# Mutating a minibinder against an Eggerthella sinensis response regulator

The target was a response regulator transcription factor from Eggerthella sinensis, possibly a single domain of it.

Target sequence: EAPEDAARRLSQSIVARCDEIAAAYALSPRETEVFMLLAQGRTCSFVQEELVLAESTVKTHMSHIYGKLGVSGRQEMMDLLFGESKEKTGA

Starting binder sequence: PSEEEKEKERLKKEIEELERIMYEKFGVPISEEVRRIIKQPGGIEVLKWLIREMKKEIEKLERRQ

Predicted complex (target, then binder):
């Protein structure tokens, strides 16, 4: 097994976790796009440029994402994604 | 410096040590995504998660060696 495959496994674990949460909390496709970039450590400015969205639009998506996840901001969102075992799957 | 800031610095040093082990011993570099997550103004929980994942990966690599 190549070392490069092991390196990508850690990175892919992050992406897979993000996908899992987006599906579990029923984020819309647009919300998912914004969420995925933020969860991978991208800034709000990067999201605006990458998705060609106005700042107010990105902030609106962020607010909706936080609401669906049951968190109050980015720090809590990151804790939900990567923190220990307090996961709640809202079915 | 606050208690949280000291803990965050300690965790970052631990991540650097784990990264060094992964790279030097197994040839496994940290990806850009992981580096960005480390730099977020996020919480200590993100760093703790990363440490747990890196330790798991090192354990897997050692068992295959």

Every structure and every effect on binding described here was computed, not measured in an experiment.

## The binder's second and third helices

Step 1 introduced Ser31Pro/Trp49Phe, in a loop and the third helix, and ranked higher than the start, becoming the working design. The starting binder could not be placed reliably on the target. Now Pro31 rested against the target's Ala7, Leu10 and Ser11, and Phe49 against its Ser13 and Phe82. A stiffer loop or a smaller aromatic ring may have helped, but the effects were not separated.

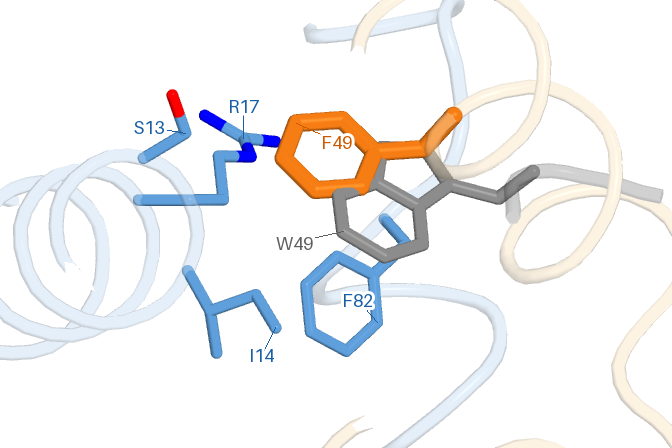
Binder Trp49Phe, with the old side chain gray, the new one orange, and target Ser13, Ile14, Arg17 and Phe82 blue. In every panel, a dashed line is a polar contact in that particular model; the text counts only contacts that most of the models share.

Step 2, Pro41Phe in the second helix, ranked higher and was kept. Proline had touched only target Gln75. Phenylalanine reached the target's Gly41, Arg74 and Met78 and made a backbone hydrogen bond to Gln75, although binder Ile37 lost contact with target Ile14. The broad ring probably suited methionine and the nonpolar stem of arginine, and replacing proline also freed a backbone NH for hydrogen bonding.

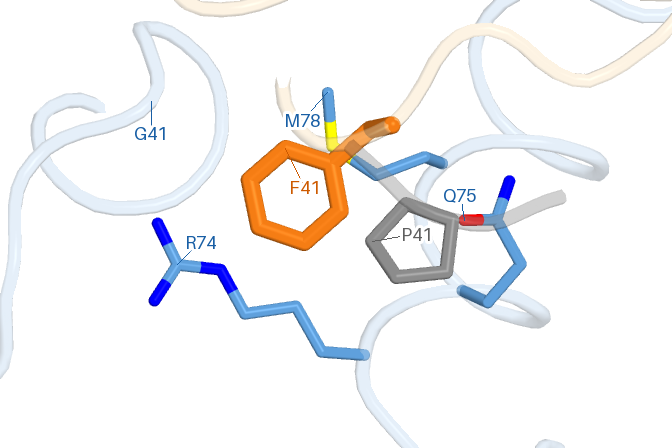
Binder Pro41Phe with target Gly41, Arg74, Gln75 and Met78.

In step 3, Glu45Gln in the third helix left the ranking essentially unchanged and was not adopted. Both side chains lay against target Gly83, and binder Phe41 gained packing with target Gln75. The negative charge at position 45 apparently mattered little.

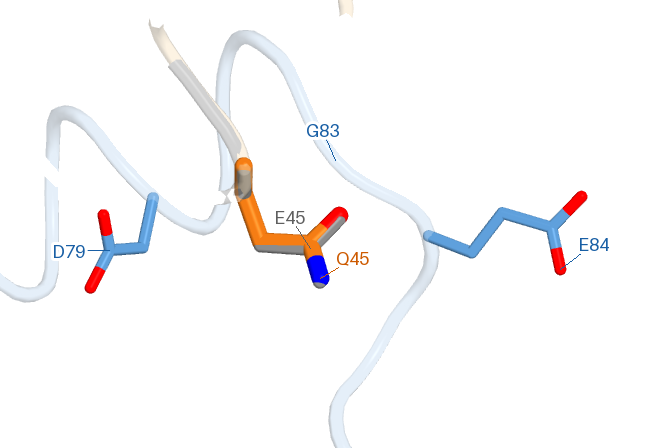
Binder Glu45Gln beside target Asp79, Gly83 and Glu84.

Step 4 tried Glu45Pro, which ranked about level with the working design, so Glu45 stayed. The contact moved from target Gly83 to target Asp79. Proline often disrupts helices, but this position lay near the start of one, where its ring is more easily accommodated.

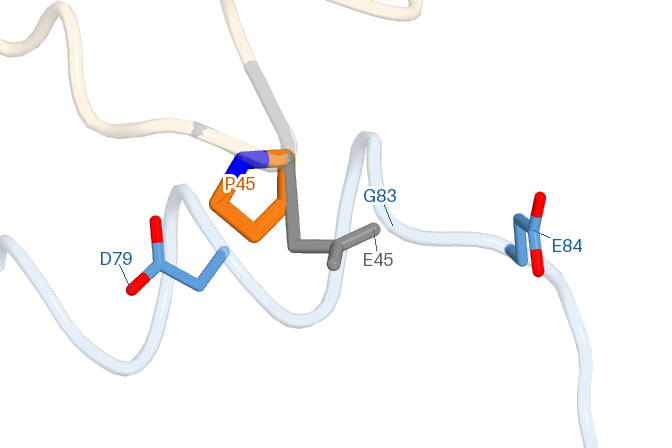
Binder Glu45Pro beside target Asp79, Gly83 and Glu84.

Step 5 combined Phe41Gly/Glu45Pro/Lys60Arg/Arg64Ala, ranked lower and was discarded. Glycine gave up the contacts of Phe41 and only grazed target Met78. In the third helix, alanine removed the salt bridge from Arg64 to target Glu1. Pro45 again met target Asp79, while Arg60 leaned on target Arg9, keeping positive charges close together. Since Glu45Pro alone was neutral, the lost ring and salt bridge were plausible causes, though neither was isolated.

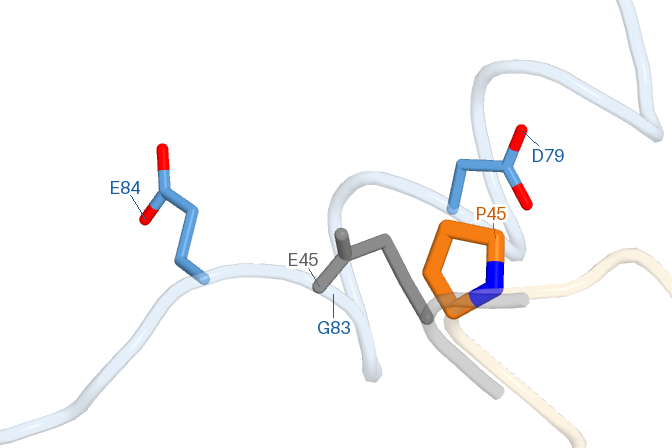
Binder Glu45Pro, from this combination, with target Asp79, Gly83 and Glu84.

## Around the target's Ser11, Ser13 and Phe82

With Pro31Arg/Val46Gln/Glu53Trp/Leu61Phe, step 6 ranked far lower and was dropped. The variant had no dependable placement, so only the old contacts offered clues. Pro31 had touched target Ala7 and Leu10. Along the third helix, Val46 had covered target Met78 and Phe82, Glu53 had hydrogen-bonded to target Ser13, and Leu61 had met target Ala6. Every replacement was larger, and some put polar groups against nonpolar surface, so any of them could have contributed.

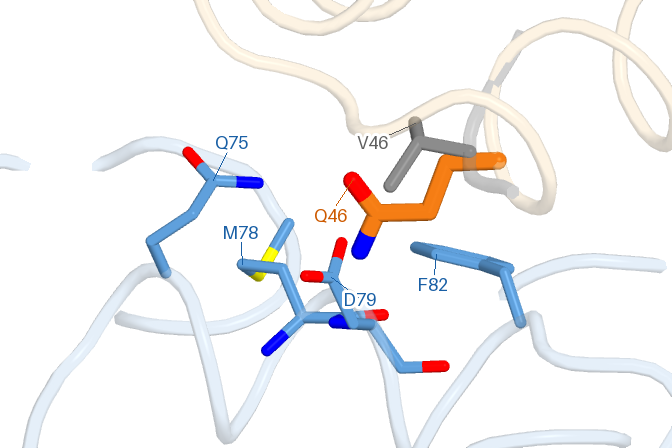
Binder Val46Gln, overlaid on the earlier design's pose, with target Gln75, Met78, Asp79 and Phe82.

Glu33His, in the second helix, ranked far lower in step 7, and Glu33 was retained. Glutamate had hydrogen-bonded to target Ser11 and rested against target Gln40. Histidine still touched both but lacked the bond, and binder Pro31 lost contact with target Leu10. A flexible carboxylate is a good acceptor for a serine hydroxyl, and simply filling that space seemed a poor substitute.

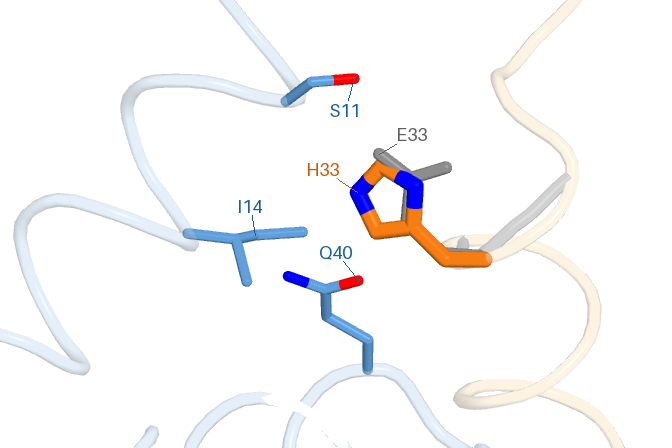
Binder Glu33His with target Ser11, Ile14 and Gln40.

Step 8, Phe49Tyr, ranked lower and was set aside. The ring stayed against target Phe82, while its packing with target Ser13 became a hydrogen bond. A new bond need not be a net gain: the added hydroxyl may have lost more by leaving water than it recovered at the interface.

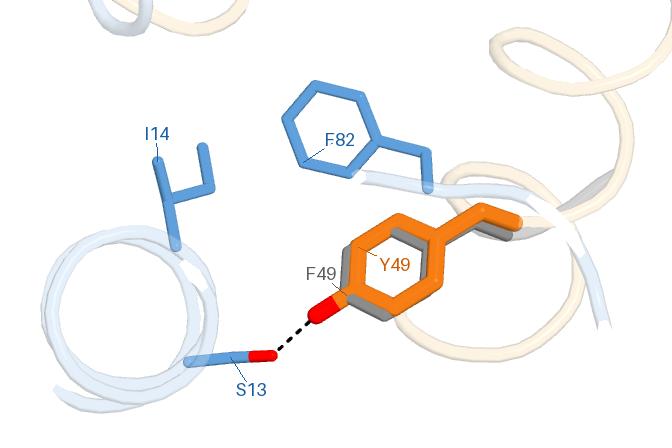
Binder Phe49Tyr with target Ser13, Ile14 and Phe82.

Step 9 brought in Lys8Ile/Glu45Pro/Glu53Ile/Lys60Arg, which ranked higher and became the working design. Ile53 gave up glutamate's hydrogen bond to target Ser13 but packed against both that serine and target Leu10. Pro45 met target Asp79, Arg60 lay along target Arg9, and position 8 in the first helix had no lasting target contact before or after.

Elsewhere, binder Gln40 gained a hydrogen bond to the backbone of target Gly41, while binder Phe49 and Met54 drew away from target Ser13 and Leu10, respectively. Giving Leu10 a hydrophobic partner in Ile53 was a plausible benefit, but no single mutation could be credited.

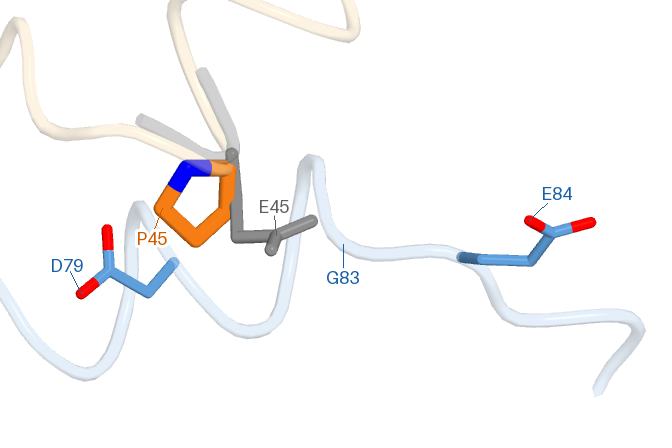
Binder Glu45Pro, from this set of mutations, with target Asp79, Gly83 and Glu84.

In step 10, Phe49Arg ranked far lower and was rejected. In the working design, phenylalanine lay against the target's Arg17 and Phe82. Arginine still reached Phe82 but brought its positive charge close to Arg17, and binder Pro31 and Ile53 lost contact with target Ala7 and Leu10, respectively. Repulsion was a likely cause. Together with the tyrosine result, this suggested that the site preferred a wholly nonpolar ring.

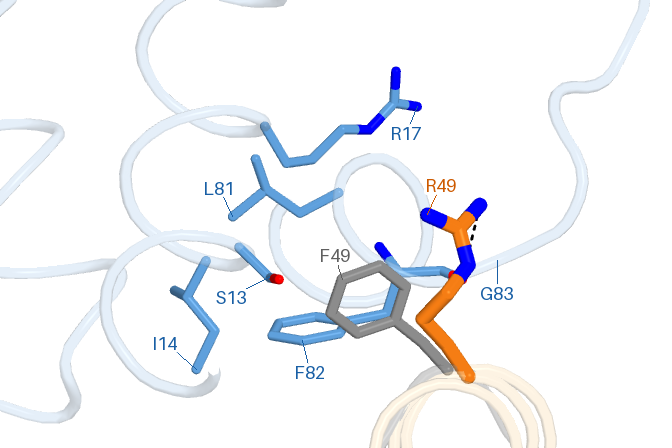
Binder Phe49Arg with target Ser13, Ile14, Arg17, Leu81, Phe82 and Gly83.

## Along the target helices bearing Gln75 and Leu10

Phe41Met ranked lower in step 11, so Phe41 remained. Like phenylalanine, methionine covered the target's Arg74, Gln75 and Met78, but the backbone hydrogen bond to Gln75 disappeared. So did the bond from binder Gln40 to target Gly41 and the contact of binder Ile37 with target Phe82. Hydrophobicity alone seemed insufficient, and the rigid ring may have held its neighbors in position.

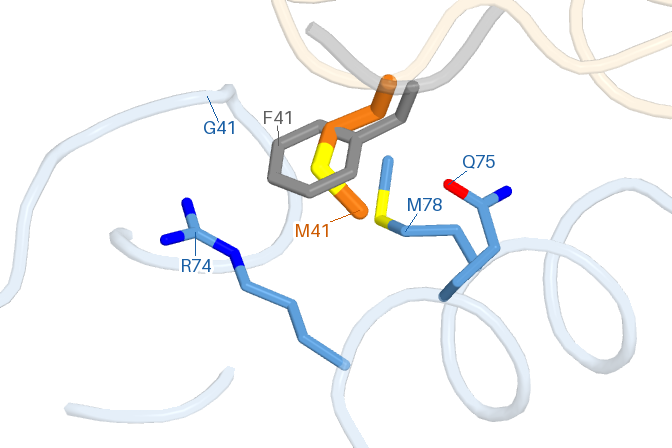
Binder Phe41Met with target Gly41, Arg74, Gln75 and Met78.

Step 12 made the third-helix pair Val46His/Glu57Ala, which ranked far lower and was not kept. No reliable complex emerged. Histidine put a larger, polar ring where valine had fitted against target Met78 and Phe82. Alanine removed a glutamate that had lain across target Ala6, Arg9 and Leu10 and formed a salt bridge with Arg9. Either mutation could have been responsible.

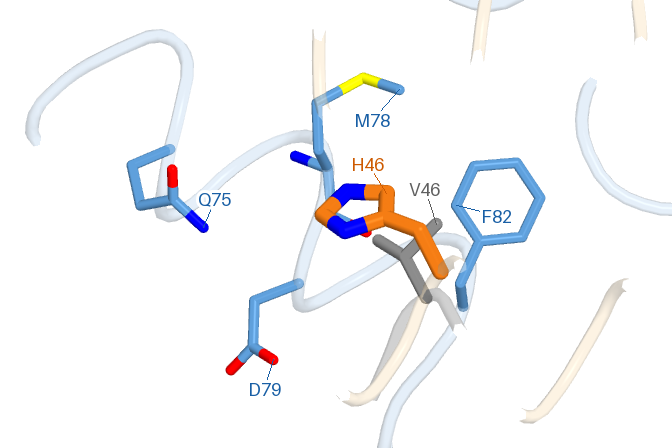
Binder Val46His with target Gln75, Met78, Asp79 and Phe82.

Step 13, Ile53Met, ranked lower, leaving isoleucine in place. Both residues touched target Leu10 and Ser13, but with methionine, binder Glu57 no longer packed against target Arg9. The compact, branched isoleucine perhaps fitted without disturbing this neighbor a helical turn away.

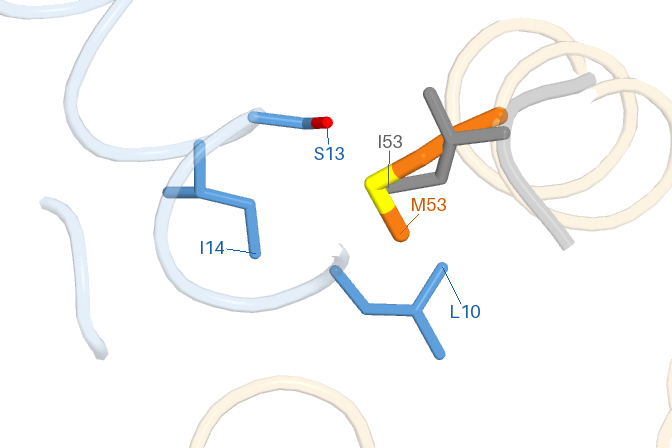
Binder Ile53Met with target Leu10, Ser13 and Ile14.

In step 14, Val34Ile/Gly43Ser ranked higher, and both mutations were carried forward. In the second helix, valine had scarcely reached target Ile14, whereas isoleucine settled against it. In the following loop, glycine had only brushed target Gln75, whereas serine hydrogen-bonded to it and to target Asp79. Each small addition matched the chemistry opposite it, though their separate contributions were unknown.

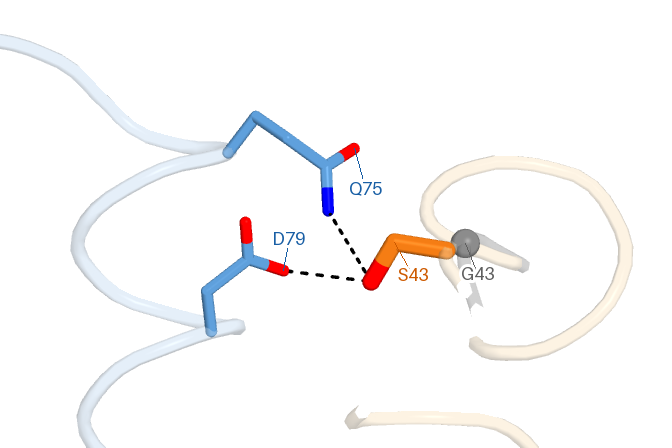
Binder Gly43Ser with target Gln75 and Asp79.

## The binder's first helix and the edges of the interface

Step 15, Glu14Lys/Lys48Arg in the first and third helices, made no real difference to the ranking and was not adopted. Neither position held a persistent contact with the target before or after, which probably explained why even a charge reversal went unnoticed.

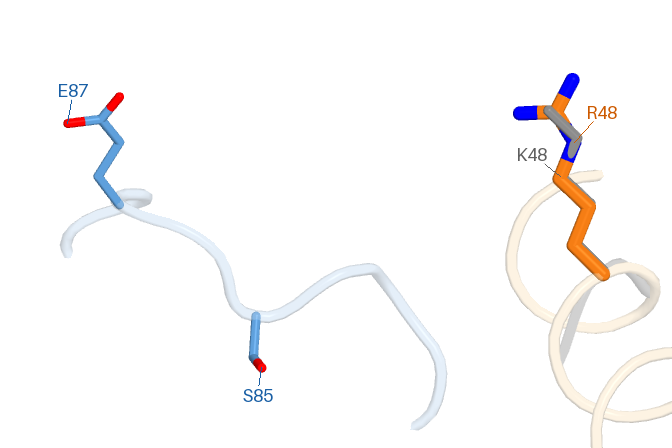
Binder Lys48Arg with target Ser85 and Glu87.

Glu14Gln/Arg36Gln/Ser43Asp/Pro45Tyr ranked far lower in step 16 and was discarded. Arg36, in the second helix, had hydrogen-bonded to the backbone of target Gln40 and stretched across target Gly41 and Arg42, but the shorter glutamine only skimmed them. Asp43 kept a bond to target Gln75 but faced target Asp79 with a like charge instead of a hydrogen bond. Tyr45 shifted contact from that aspartate to target Gly83, and position 14 stayed uninvolved. The changes at 36 and 43 were the likeliest causes, although neither was tested alone.

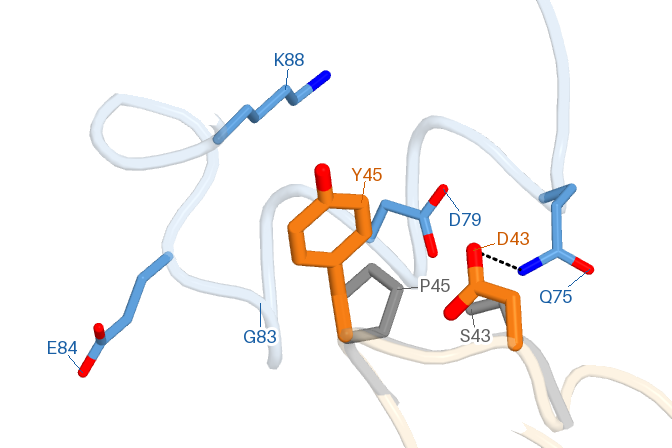
Binder Ser43Asp/Pro45Tyr with target Gln75, Asp79, Gly83, Glu84 and Lys88.

Step 17, Met22Leu in the first helix, ranked higher and entered the working design. Methionine had rested against target Leu10, while leucine hardly reached it, so the contacts did not explain the gain. Leucine may have fitted better within the binder itself.

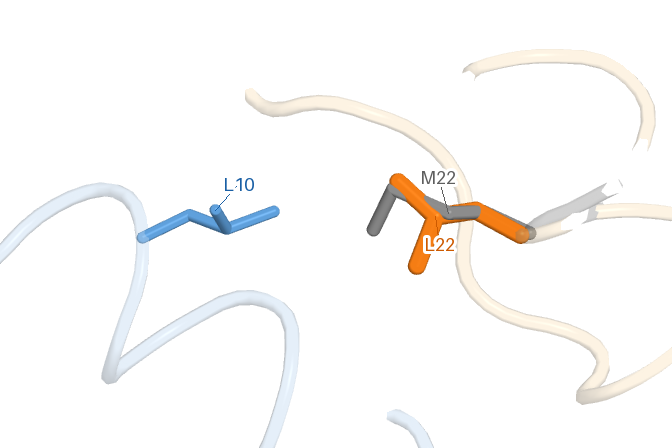
Binder Met22Leu with target Leu10.

In step 18, Leu22Phe ranked lower, and leucine stayed. The ring reached the target's Ala6, Ala7 and Leu10, and binder Ile34 and Met54 also gained contact with Leu10. However, binder Val28 lost target Ala6 and Ala7, and binder Phe49 lost target Arg17. With leucine ahead of both methionine and phenylalanine, reaching farther from this position seemed to compete with other packing.

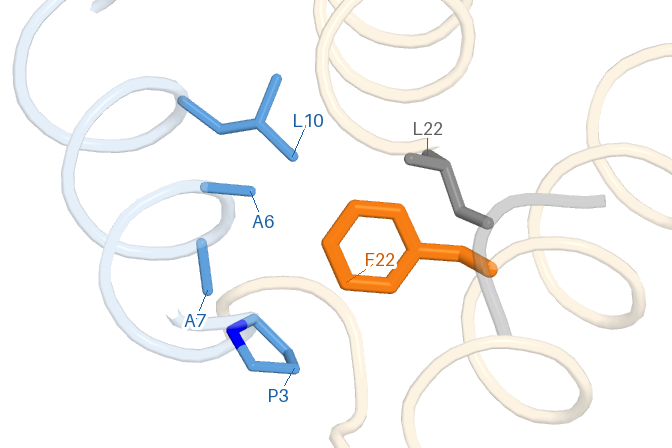
Binder Leu22Phe with target Pro3, Ala6, Ala7 and Leu10.

## The interface as a whole

The best design came from step 17 and ranked far higher than the start, with a confidently predicted interface. It carried Lys8Ile/Met22Leu/Ser31Pro/Val34Ile/Pro41Phe/Gly43Ser/Glu45Pro/Trp49Phe/Glu53Ile/Lys60Arg.

Final binder sequence: PSEEEKEIERLKKEIEELERILYEKFGVPIPEEIRRIIKQFGSIPVLKFLIRIMKKEIERLERRQ

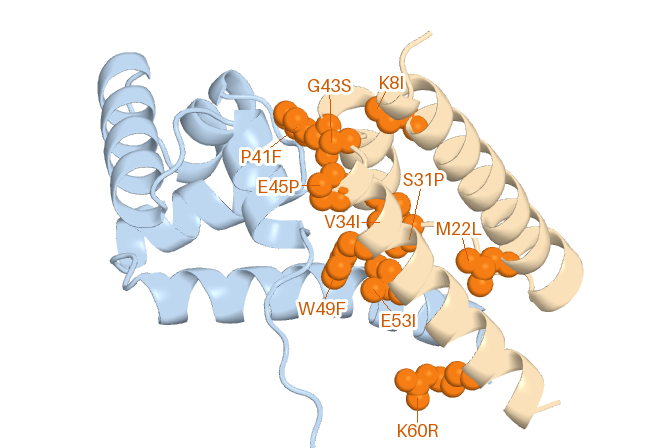
The final complex, with the target pale blue, the binder pale orange and side chains that differ from the start as orange spheres.

The predictions favored well-fitted nonpolar side chains against the target's helices. Single mutations supported binder Phe41 against target Arg74, Gln75 and Met78, binder Phe49 against target Arg17 and Phe82, and binder Ile53 and Leu22 near target Leu10. The binder's Pro31, Ile34 and Val46 fitted the same pattern, though their evidence came only from combinations.

Among the binder's polar residues, the predictions most clearly favored Glu33 as an acceptor for target Ser11. Combined mutations also pointed to a small hydroxyl at 43 for target Gln75 and Asp79, a long donor at 36 for the backbone of target Gln40, and salt bridges from Glu57 to target Arg9 and from Arg64 to target Glu1. Binder position 45 accepted glutamate, glutamine or proline, and 14 and 48 appeared tolerant.

For predicted binding, the binder changes to avoid were a hydroxyl or positive charge at 49, loss of the ring at 41, histidine at 33, and longer side chains at 22 or 53. Less certainly, the predictions also disfavored an acid at 43 and a larger, polar residue at 46.